# Side-chain chemistry of a minibinder for a hemerythrin-like protein

How can a small helical protein cover a surface on which greasy side chains lie among amides and charged groups? Burying hydrocarbon is generally favorable, but a polar group that loses its water needs a new partner. This is the problem posed by a mostly helical site on the target, a hemerythrin-like domain-containing protein from leotiomyceta.

Target sequence, which may be one domain of the protein: MAQEDSLASSSPDGDALPQLSPSEFRIYNRMSEKMNLIHNQFRFLWTQLKDSCTTNNALYLLTDDDDFILTGLGFCSGLSGHHSIEEWYIFPQLALRMPEFTDGDILKEQHRRIHTGLVRMEKYLERCGEGEMQLDRAEVKRVMDGFGDVLWEHLNDEVVILRAENMRKYWSLEEMEKLPI

Starting minibinder, 63 residues: MTARELLISILEEYLGADSISFKLSKRFLPSLSEDEAEFYYDAFFGGGESYEESTEFFVLWFR

Backbone model:
């Protein structure tokens, strides 16, 4: 019979859905898990850059200015590319069914706010790398602090929206296997 | 070969040893525990897709 019969369970009122088996949960949670893993590189680089703007004892400090500049530029380019892939390839497919990606598009608004910060950061670091300015790590910290809260909120919010409990509301198991991530 | 070593090897081959993207990934991936690296590898390579498809998708997110 249809997969709905295999999910039979008793749940509280409202939008109650059958309990997922472990194998079904893995399918429905796939995008959340992969996205969180992809986000972890940006969390790592952000932390490394920010720690390198302050006095601290972190393991991966970027003490060399050229290395700091190249790392910061790579972070800006990589995160901008990540958001572009999401907006042209991932979000439009999710938007076919999910209001989170059509109505009050919070994730794209977060992208715009982050992008403003990334542009400012990238331009400053490019000028430093071209010899137009001496690197001032206090200035980099100020630019990062201007968008850090929205970045960290976004890296979490996207993962939460993609969790199995939410995805199962909109997609069948078969449809989940055809989604791009 | 460990999962971490496999991930690094794939990125080196496809991004190039001198690319900034690879250099950044080479700093990130060693920060993972062995269990985290295995989970990472399984997330991208443990599905039903071919090795070539999985590789293309994995590399895409690290360019």
């Amino acid at each position: 019979m249809a997969q709905e019969d295999s999910l039979a369970s008793s749940s509280p009122d409202g939008d109650a859905l059958p309990q997922l088996s472990p194998s079904e949960f893995r399918i429905y949670n796939r995008m959340s898990e992969k996205m969180n893993l992809i986000h972890n590189q940006f969390r790592f680089l952000w932390t490394q850059l920010k720690d390198s703007c302050t006095t601290n004892n972190a393991l991966y400090l970027l003490t060399d200015d050229d290395d700091f500049i190249l790392t910061g530029l790579g972070f800006c380019s990589g995160l901008s590319g990540h958001h572009s892939i999401e907006e042209w390839y991932i979000f439009p497919q999710l938007a076919l069914r999910m209001p989170e990606f059509t109505d009050g598009d919070i994730l794209k608004e977060q992208h715009r706010r982050i992008h403003t910060g990334l542009v400012r950061m990238e331009k400053y670091l490019e000028r430093c790398g071209e010899g137009e300015m001496q690197l001032d790590r206090a200035e980099v910290k100020r630019v990062m602090d201007g968008f850090g809260d929205v970045l960290w909120e976004h890296l979490n919010d996207e993962v939460v929206i993609l969790r199995a409990e939410n995805m199962r509301k909109y997609w069948s198991l078969e449809e989940m296997e055809k989604l791009p991530i | 070969m460990t999962a971490r070593e496999l991930l690094i090897s794939i990125l080196e081959e496809y991004l190039g040893a001198d690319s900034i993207s690879f250099k950044l990934s080479k700093r990130f991936l060693p920060s993972l525990s062995e269990d985290e690296a295995e989970f990472y590898y399984d997330a991208f390579f443990g599905g039903g897709e071919s090795y070539e498809e999985s590789t293309e998708f994995f590399v895409l997110w690290f360019r």

All structures and binding effects here are inferred by computation, not observed in experiments.

The starting binder meets the target with helices 2, 3 and 4. Each variant is made from the parent, meaning the best design so far, and is compared with it. Mutations always refer to the binder. Both chains have a Phe44, so watch which one is meant.

1. Predicted binding strength for the p.Phe28Leu variant is far lower than for the parent. In helix 2, the binder's Phe28 rests against target Asn40, Gln41 and Phe44, whereas the leucine variant has no reliable placement on the target. Leucine is also hydrophobic, which suggests that this spot needs the size or flat face of a ring.

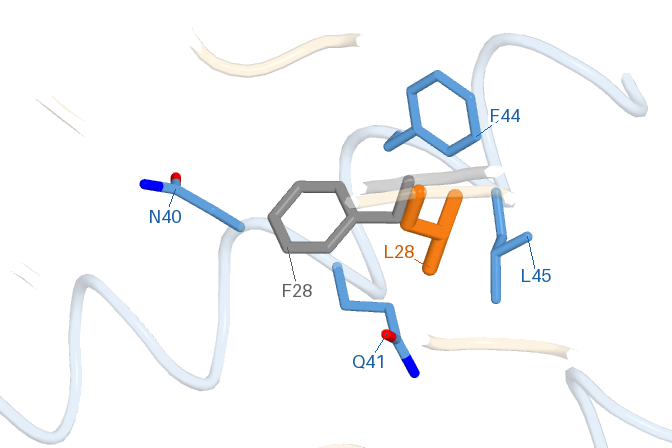
The p.Phe28Leu variant on the parent's pose near target Asn40, Gln41, Phe44 and Leu45, with the old side chain gray, the new one orange and target residues blue. In every panel, a dashed line is a polar contact in that particular model; the text counts only contacts that most of the models share.

2. With p.Ile20Arg, the binder is expected to grip the target far worse. Ile20, in binder helix 2, lies against target Leu70. The arginine only grazes target Leu73, and the binder shifts position. A long, charged side chain is probably a poor replacement in a contact between hydrocarbon groups.

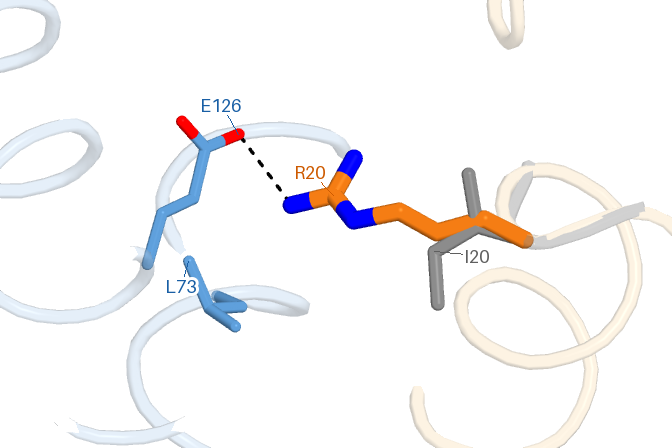
The p.Ile20Arg site with target Leu73 and Glu126, the parent overlaid on the new pose.

3. Carrying p.Phe28Ser, the modelled complex appears far less stable than the parent's. The ring that covers target Asn40, Gln41 and Phe44 gives way to a short side chain ending in a hydroxyl, and no convincing bound arrangement emerges. Serine could in principle hydrogen bond to the target's amides, but it presumably leaves too much surface uncovered.

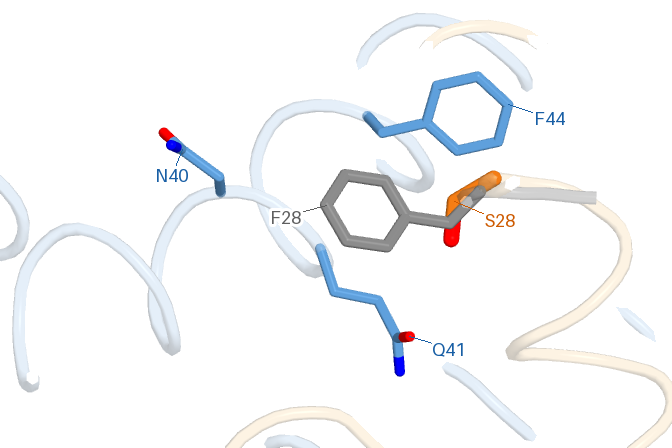
The p.Phe28Ser variant on the parent's pose, beside target Asn40, Gln41 and Phe44.

4. Here is the prediction for p.Phe57Ile: binding is sharply up. Both the old and new side chains, in binder helix 4, contact Ile181 at the end of the target chain. Nearby, binder Phe62 gains a contact with target Ile38. The more compact isoleucine may let helix 4 settle better against the target. This variant becomes the parent, and Ile57 is carried forward.

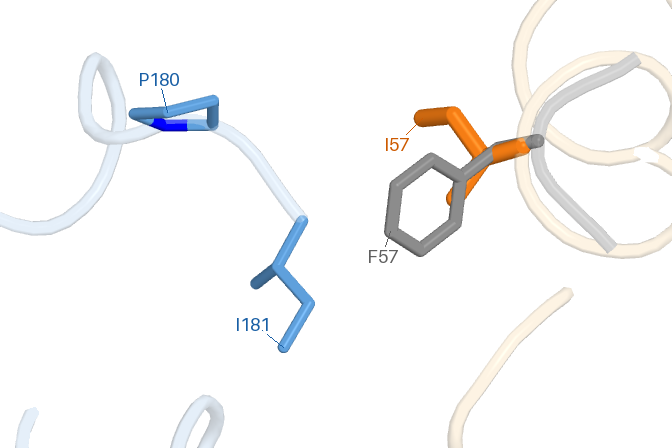
The p.Phe57Ile site with target Pro180 and Ile181.

5. Bearing p.Trp61Arg, the binder is predicted to bind much less strongly. In the parent, Trp61 of helix 4 spans target Ile38, His82, Ile85, Glu86, Ile90 and Ile181. With arginine, the binder cannot be placed with confidence. Although target Glu86 offers an opposite charge, these surroundings are rich in isoleucine and likely suit a broad indole ring far better.

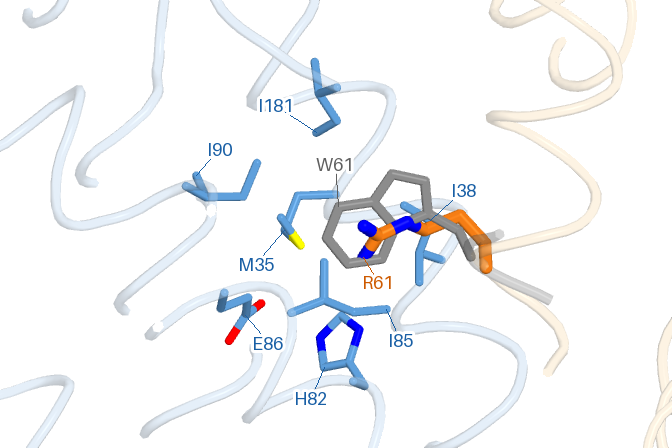
The p.Trp61Arg variant on the parent's pose, among target Met35, Ile38, His82, Ile85, Glu86, Ile90 and Ile181.

6. Computed binding for the p.Leu24Asn variant is far weaker than for the parent. Binder Leu24, in helix 2, fits against target Leu45, Thr71 and Gly74, and the variant has no dependable binding mode. Asparagine is of roughly similar shape, so polarity is the likely trouble: its amide would have to shed water to occupy a mostly nonpolar patch.

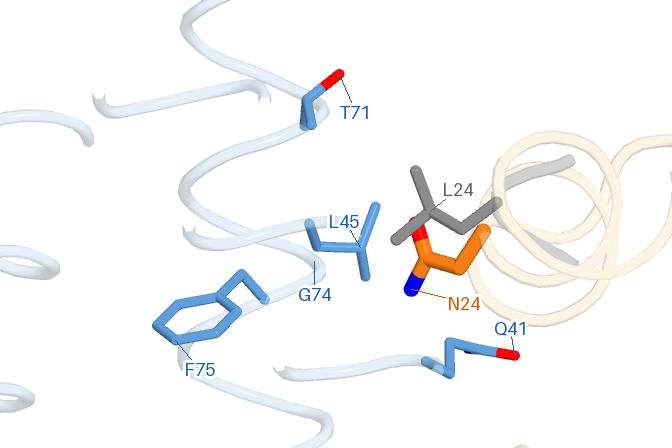
The p.Leu24Asn variant on the parent's pose, with target Gln41, Leu45, Thr71, Gly74 and Phe75.

7. With p.Ile10Val, the binder is predicted to grip the target worse. Position 10 lies in binder helix 1, and neither residue makes a lasting contact with the target, so the contacts do not explain the loss. Removing a methylene group might loosen the binder's own packing.

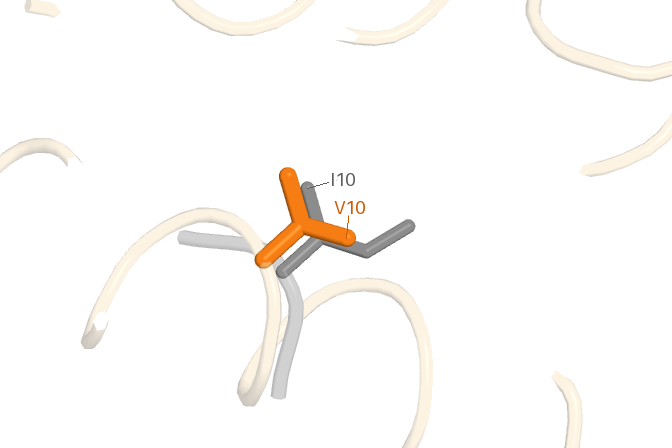
The p.Ile10Val site, with no target residue near enough to draw.

8. Carrying p.Trp61Phe, the complex is computed to be much less stable than the parent's. Of the tryptophan's broad footprint, phenylalanine keeps only target Ile85. Elsewhere, binder Phe44 picks up target Leu37 and binder Phe58 picks up target Gln41, but binder Ser25 loses its hydrogen bond to that glutamine and binder Phe62 leaves target Ile38. An aromatic ring alone seems insufficient without the reach of the indole.

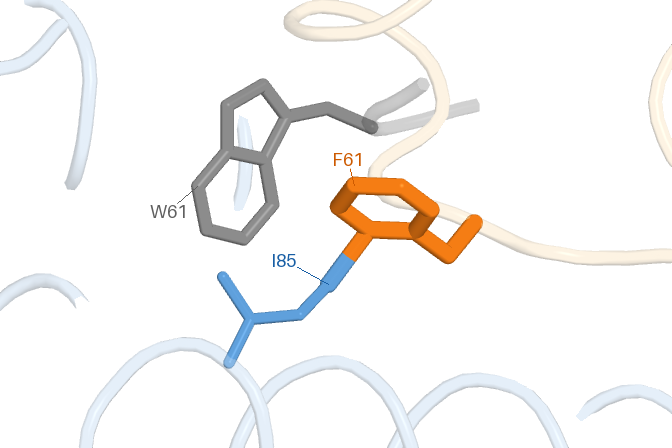
The p.Trp61Phe site with target Ile85, the parent overlaid on the new pose.

9. The call for p.Leu24Tyr is that predicted binding is steeply down. Leucine's fit against target Leu45, Thr71 and Gly74 gives way to a complex of uncertain geometry. Glycine lets a neighboring helix come close, and tyrosine may be too bulky for that space. Together with the asparagine result, this suggests a need for both moderate size and nonpolar character.

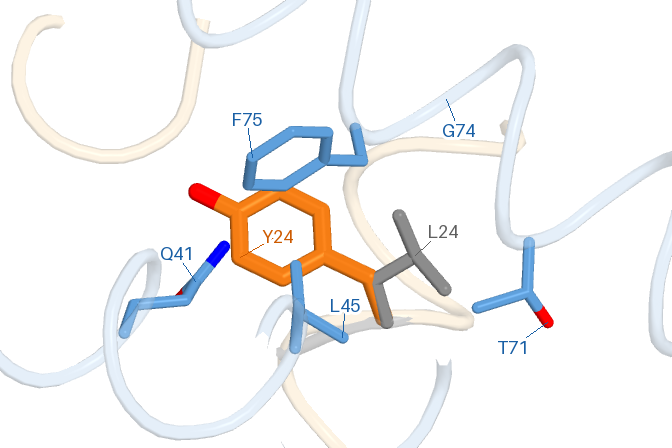
The p.Leu24Tyr variant on the parent's pose, near target Gln41, Leu45, Thr71, Gly74 and Phe75.

10. Bearing p.Phe62Thr, the binder is expected to hold the target much less strongly. Binder Phe62, in helix 4, lies against target Ile38 and Gln41, while the threonine variant finds no trustworthy placement. Threonine probably cannot reach as far as the ring, and its branching next to the backbone tends to suit helices poorly.

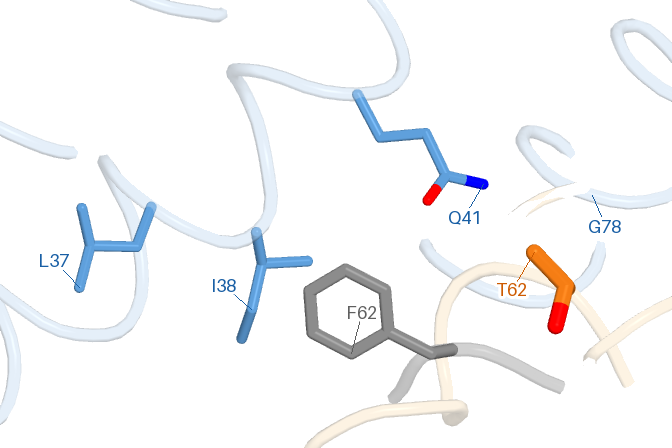
The p.Phe62Thr variant on the parent's pose, with target Leu37, Ile38, Gln41 and Gly78.

11. Modelled binding strength for the p.Phe62Ser variant is far below the parent's. Packing against target Ile38 and Gln41 is replaced by a backbone hydrogen bond to target Ser77, and the binder moves. Binder Ile20 loses target Leu70, binder Leu60 loses target Ile85, and binder Ser25 no longer hydrogen bonds to target Gln41. As with threonine, a small polar residue seems unable to keep the binder seated.

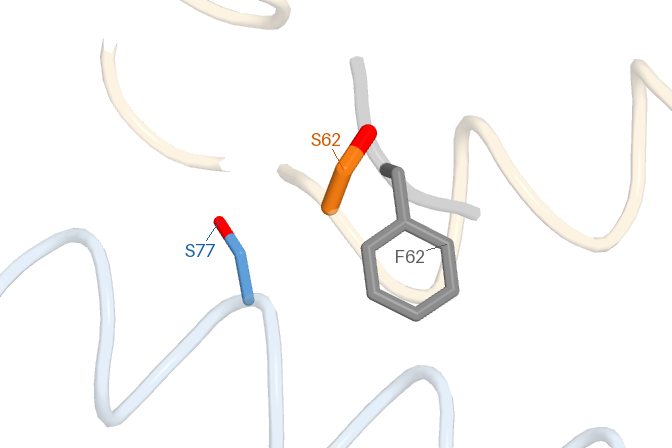
The p.Phe62Ser site with target Ser77, the parent overlaid on the new pose.

12. With p.Arg27Tyr, the binder's predicted grip is far worse. From binder helix 2, Arg27 lies along target Phe44, hydrogen bonds to target Gln48 and Thr71, and forms a salt bridge with target Asp67. The tyrosine variant yields no well-defined complex. Its ring could offer packing, but the positive charge and spread of hydrogen bond donors are probably what it fails to replace.

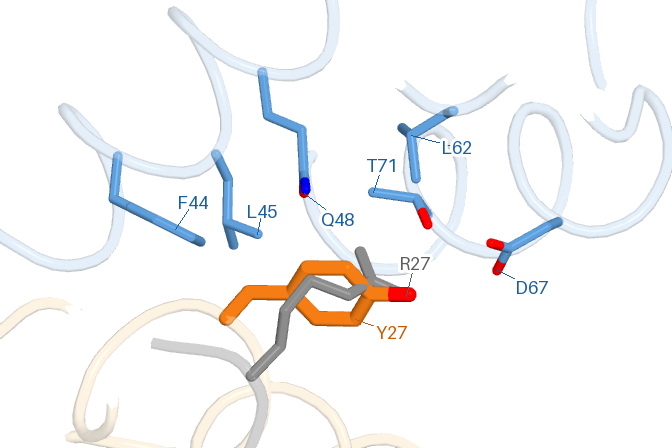
The p.Arg27Tyr variant on the parent's pose, among target Phe44, Leu45, Gln48, Leu62, Asp67 and Thr71.

13. Carrying p.Phe44Pro, the modelled complex looks far less stable than the parent's. The binder's Phe44, in helix 3, contacts target Lys34 and Ile38. With proline, the binder's position is uncertain. Proline both removes the ring and lacks the backbone NH used in helical hydrogen bonding, so lost packing, a distorted helix or both could be responsible.

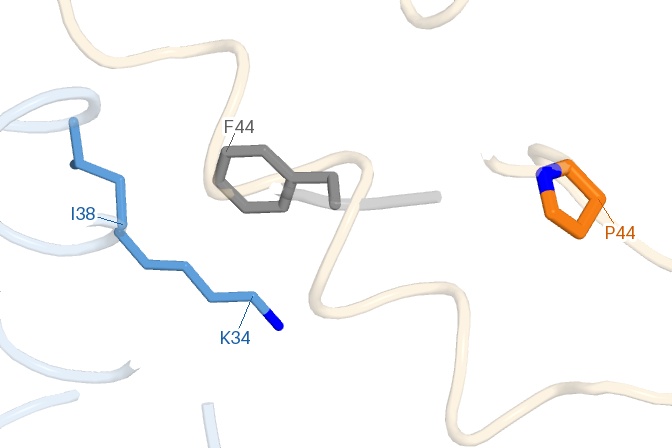
The p.Phe44Pro variant on the parent's pose, beside target Lys34 and Ile38.

14. For p.Ile57Tyr, the prediction is that binding is sharply down. Binder Ile57 sits against target Ile181, whereas tyrosine merely brushes target Tyr89, and binder Phe62 loses target Ile38. That last contact accompanies isoleucine at position 57 and is missing with either aromatic residue, supporting the idea that a ring here hinders the seating of helix 4.

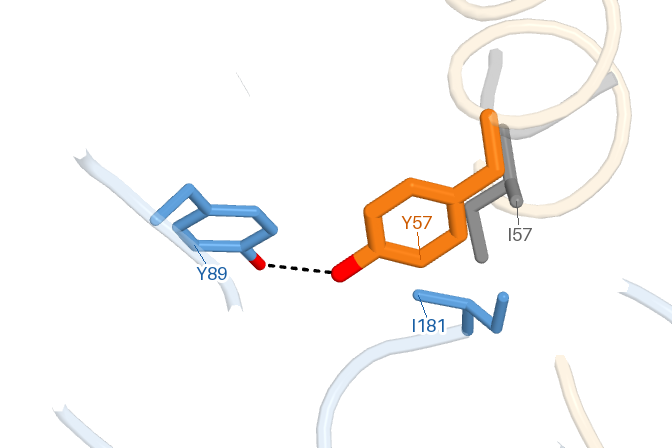
The p.Ile57Tyr site with target Tyr89 and Ile181.

15. Bearing p.Leu60Glu, the binder is computed to bind far less strongly. Leu60 in binder helix 4 shares target Ile85 with its neighbor Trp61, and the glutamate variant cannot be reliably positioned. A carboxylate pressed against isoleucine would lose water without gaining a partner, which plausibly accounts for the drop.

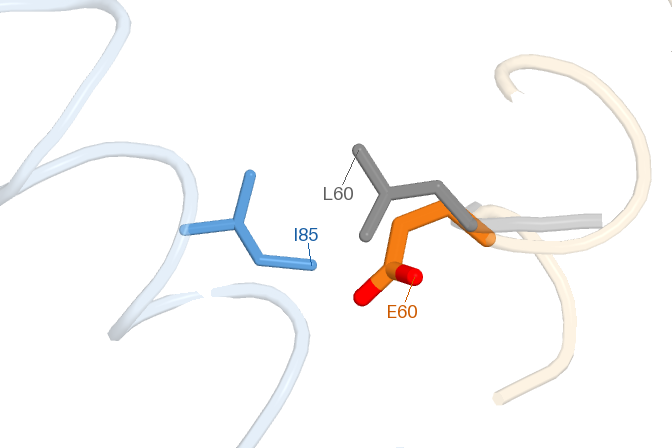
The p.Leu60Glu variant on the parent's pose, next to target Ile85.

16. Expected binding strength for the p.Phe28Glu variant is much lower than for the parent. Without the ring against target Asn40, Gln41 and Phe44, there is again no credible bound arrangement. Aliphatic, small polar and acidic replacements all fare badly, pointing to aromatic packing as the need at binder position 28.

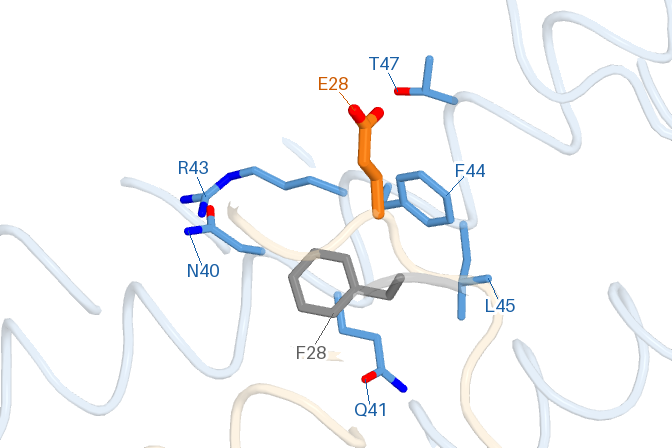
The p.Phe28Glu variant on the parent's pose, with target Asn40, Gln41, Arg43, Phe44, Leu45 and Thr47.

17. With p.Phe44Lys, the binder is predicted to grip much worse. The binder ring that meets target Lys34 and Ile38 becomes a flexible cation, and the binding mode is left unresolved. Repulsion from target Lys34 may contribute. Since lysine suits helices, however, the simplest explanation shared with proline is loss of the ring's packing.

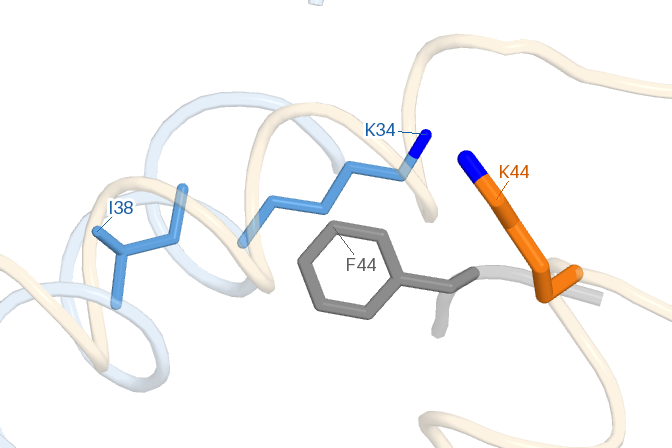
The p.Phe44Lys variant on the parent's pose, near target Lys34 and Ile38.

18. Carrying p.Phe39Glu, the modelled complex appears more stable than the parent's. In the parent's helix 3, Phe39 only skims target Leu37, while glutamate packs against it. Its methylene groups may supply that contact while the carboxylate stays in water, sparing the binder an underused hydrophobic ring. Glu39 is kept.

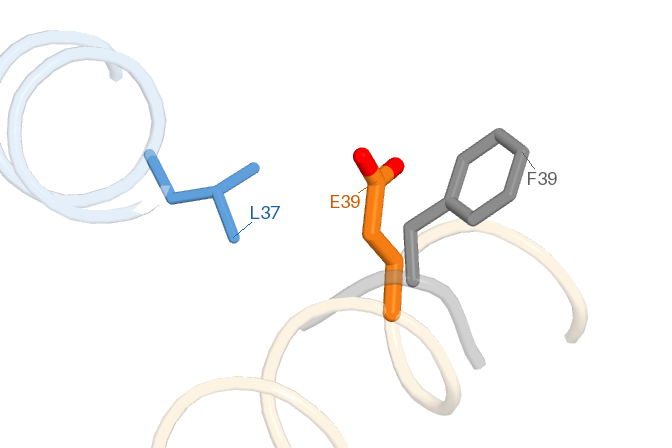
The p.Phe39Glu site with target Leu37.

The best design overall is p.Phe39Glu/p.Phe57Ile. It is predicted to bind far better than the starting design, and its interface is modelled with confidence.

Final sequence: MTARELLISILEEYLGADSISFKLSKRFLPSLSEDEAEEYYDAFFGGGESYEESTEIFVLWFR

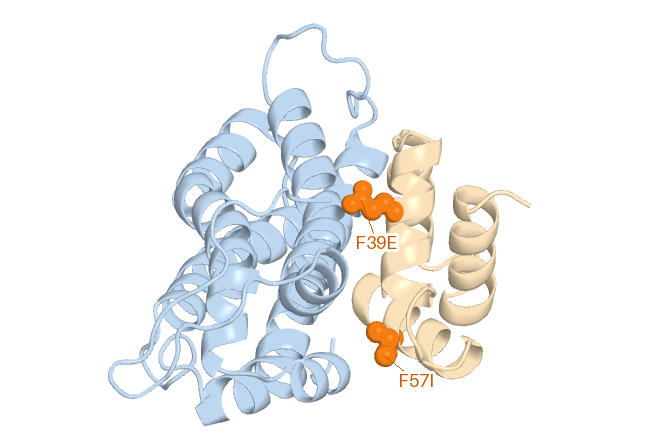
The whole final complex, with the target pale blue, the binder pale orange and the side chains changed by p.Phe39Glu/p.Phe57Ile as orange spheres.

For this target, the predictions favor well-fitted hydrophobic side chains supported by specific polar contacts. On binder helix 2, they favor aliphatic Ile20 and Leu24 over the patch formed by target Leu45, Leu70, Thr71 and Gly74, and aromatic Phe28 against target Asn40, Gln41 and Phe44. Binder Arg27 supplies a charge for target Asp67 and hydrogen bond donors for target Gln48 and Thr71. In the final model, binder Ser25 also hydrogen bonds to target Gln41, and binder Tyr40 to target Asn40 and the Leu37 backbone, though no variant tests either position.

On binder helices 3 and 4, the predictions favor Phe44 against target Lys34 and Ile38, nonpolar Leu60 against target Ile85, the full indole of Trp61 among the target's isoleucines, and Phe62 against target Ile38 and Gln41. Rings are not preferred everywhere. Binder position 39 does better with glutamate, and position 57 with isoleucine, perhaps indirectly, since Ile57 is not among the final model's steady contacts.

The predictions argue against shrinking the binder's rings at 28, 44, 61 and 62, putting charged or polar groups at 20, 24 or 60, placing a bulky ring at 24 or 57, giving up Arg27, or trimming Ile10, even though it makes no steady contact with the target.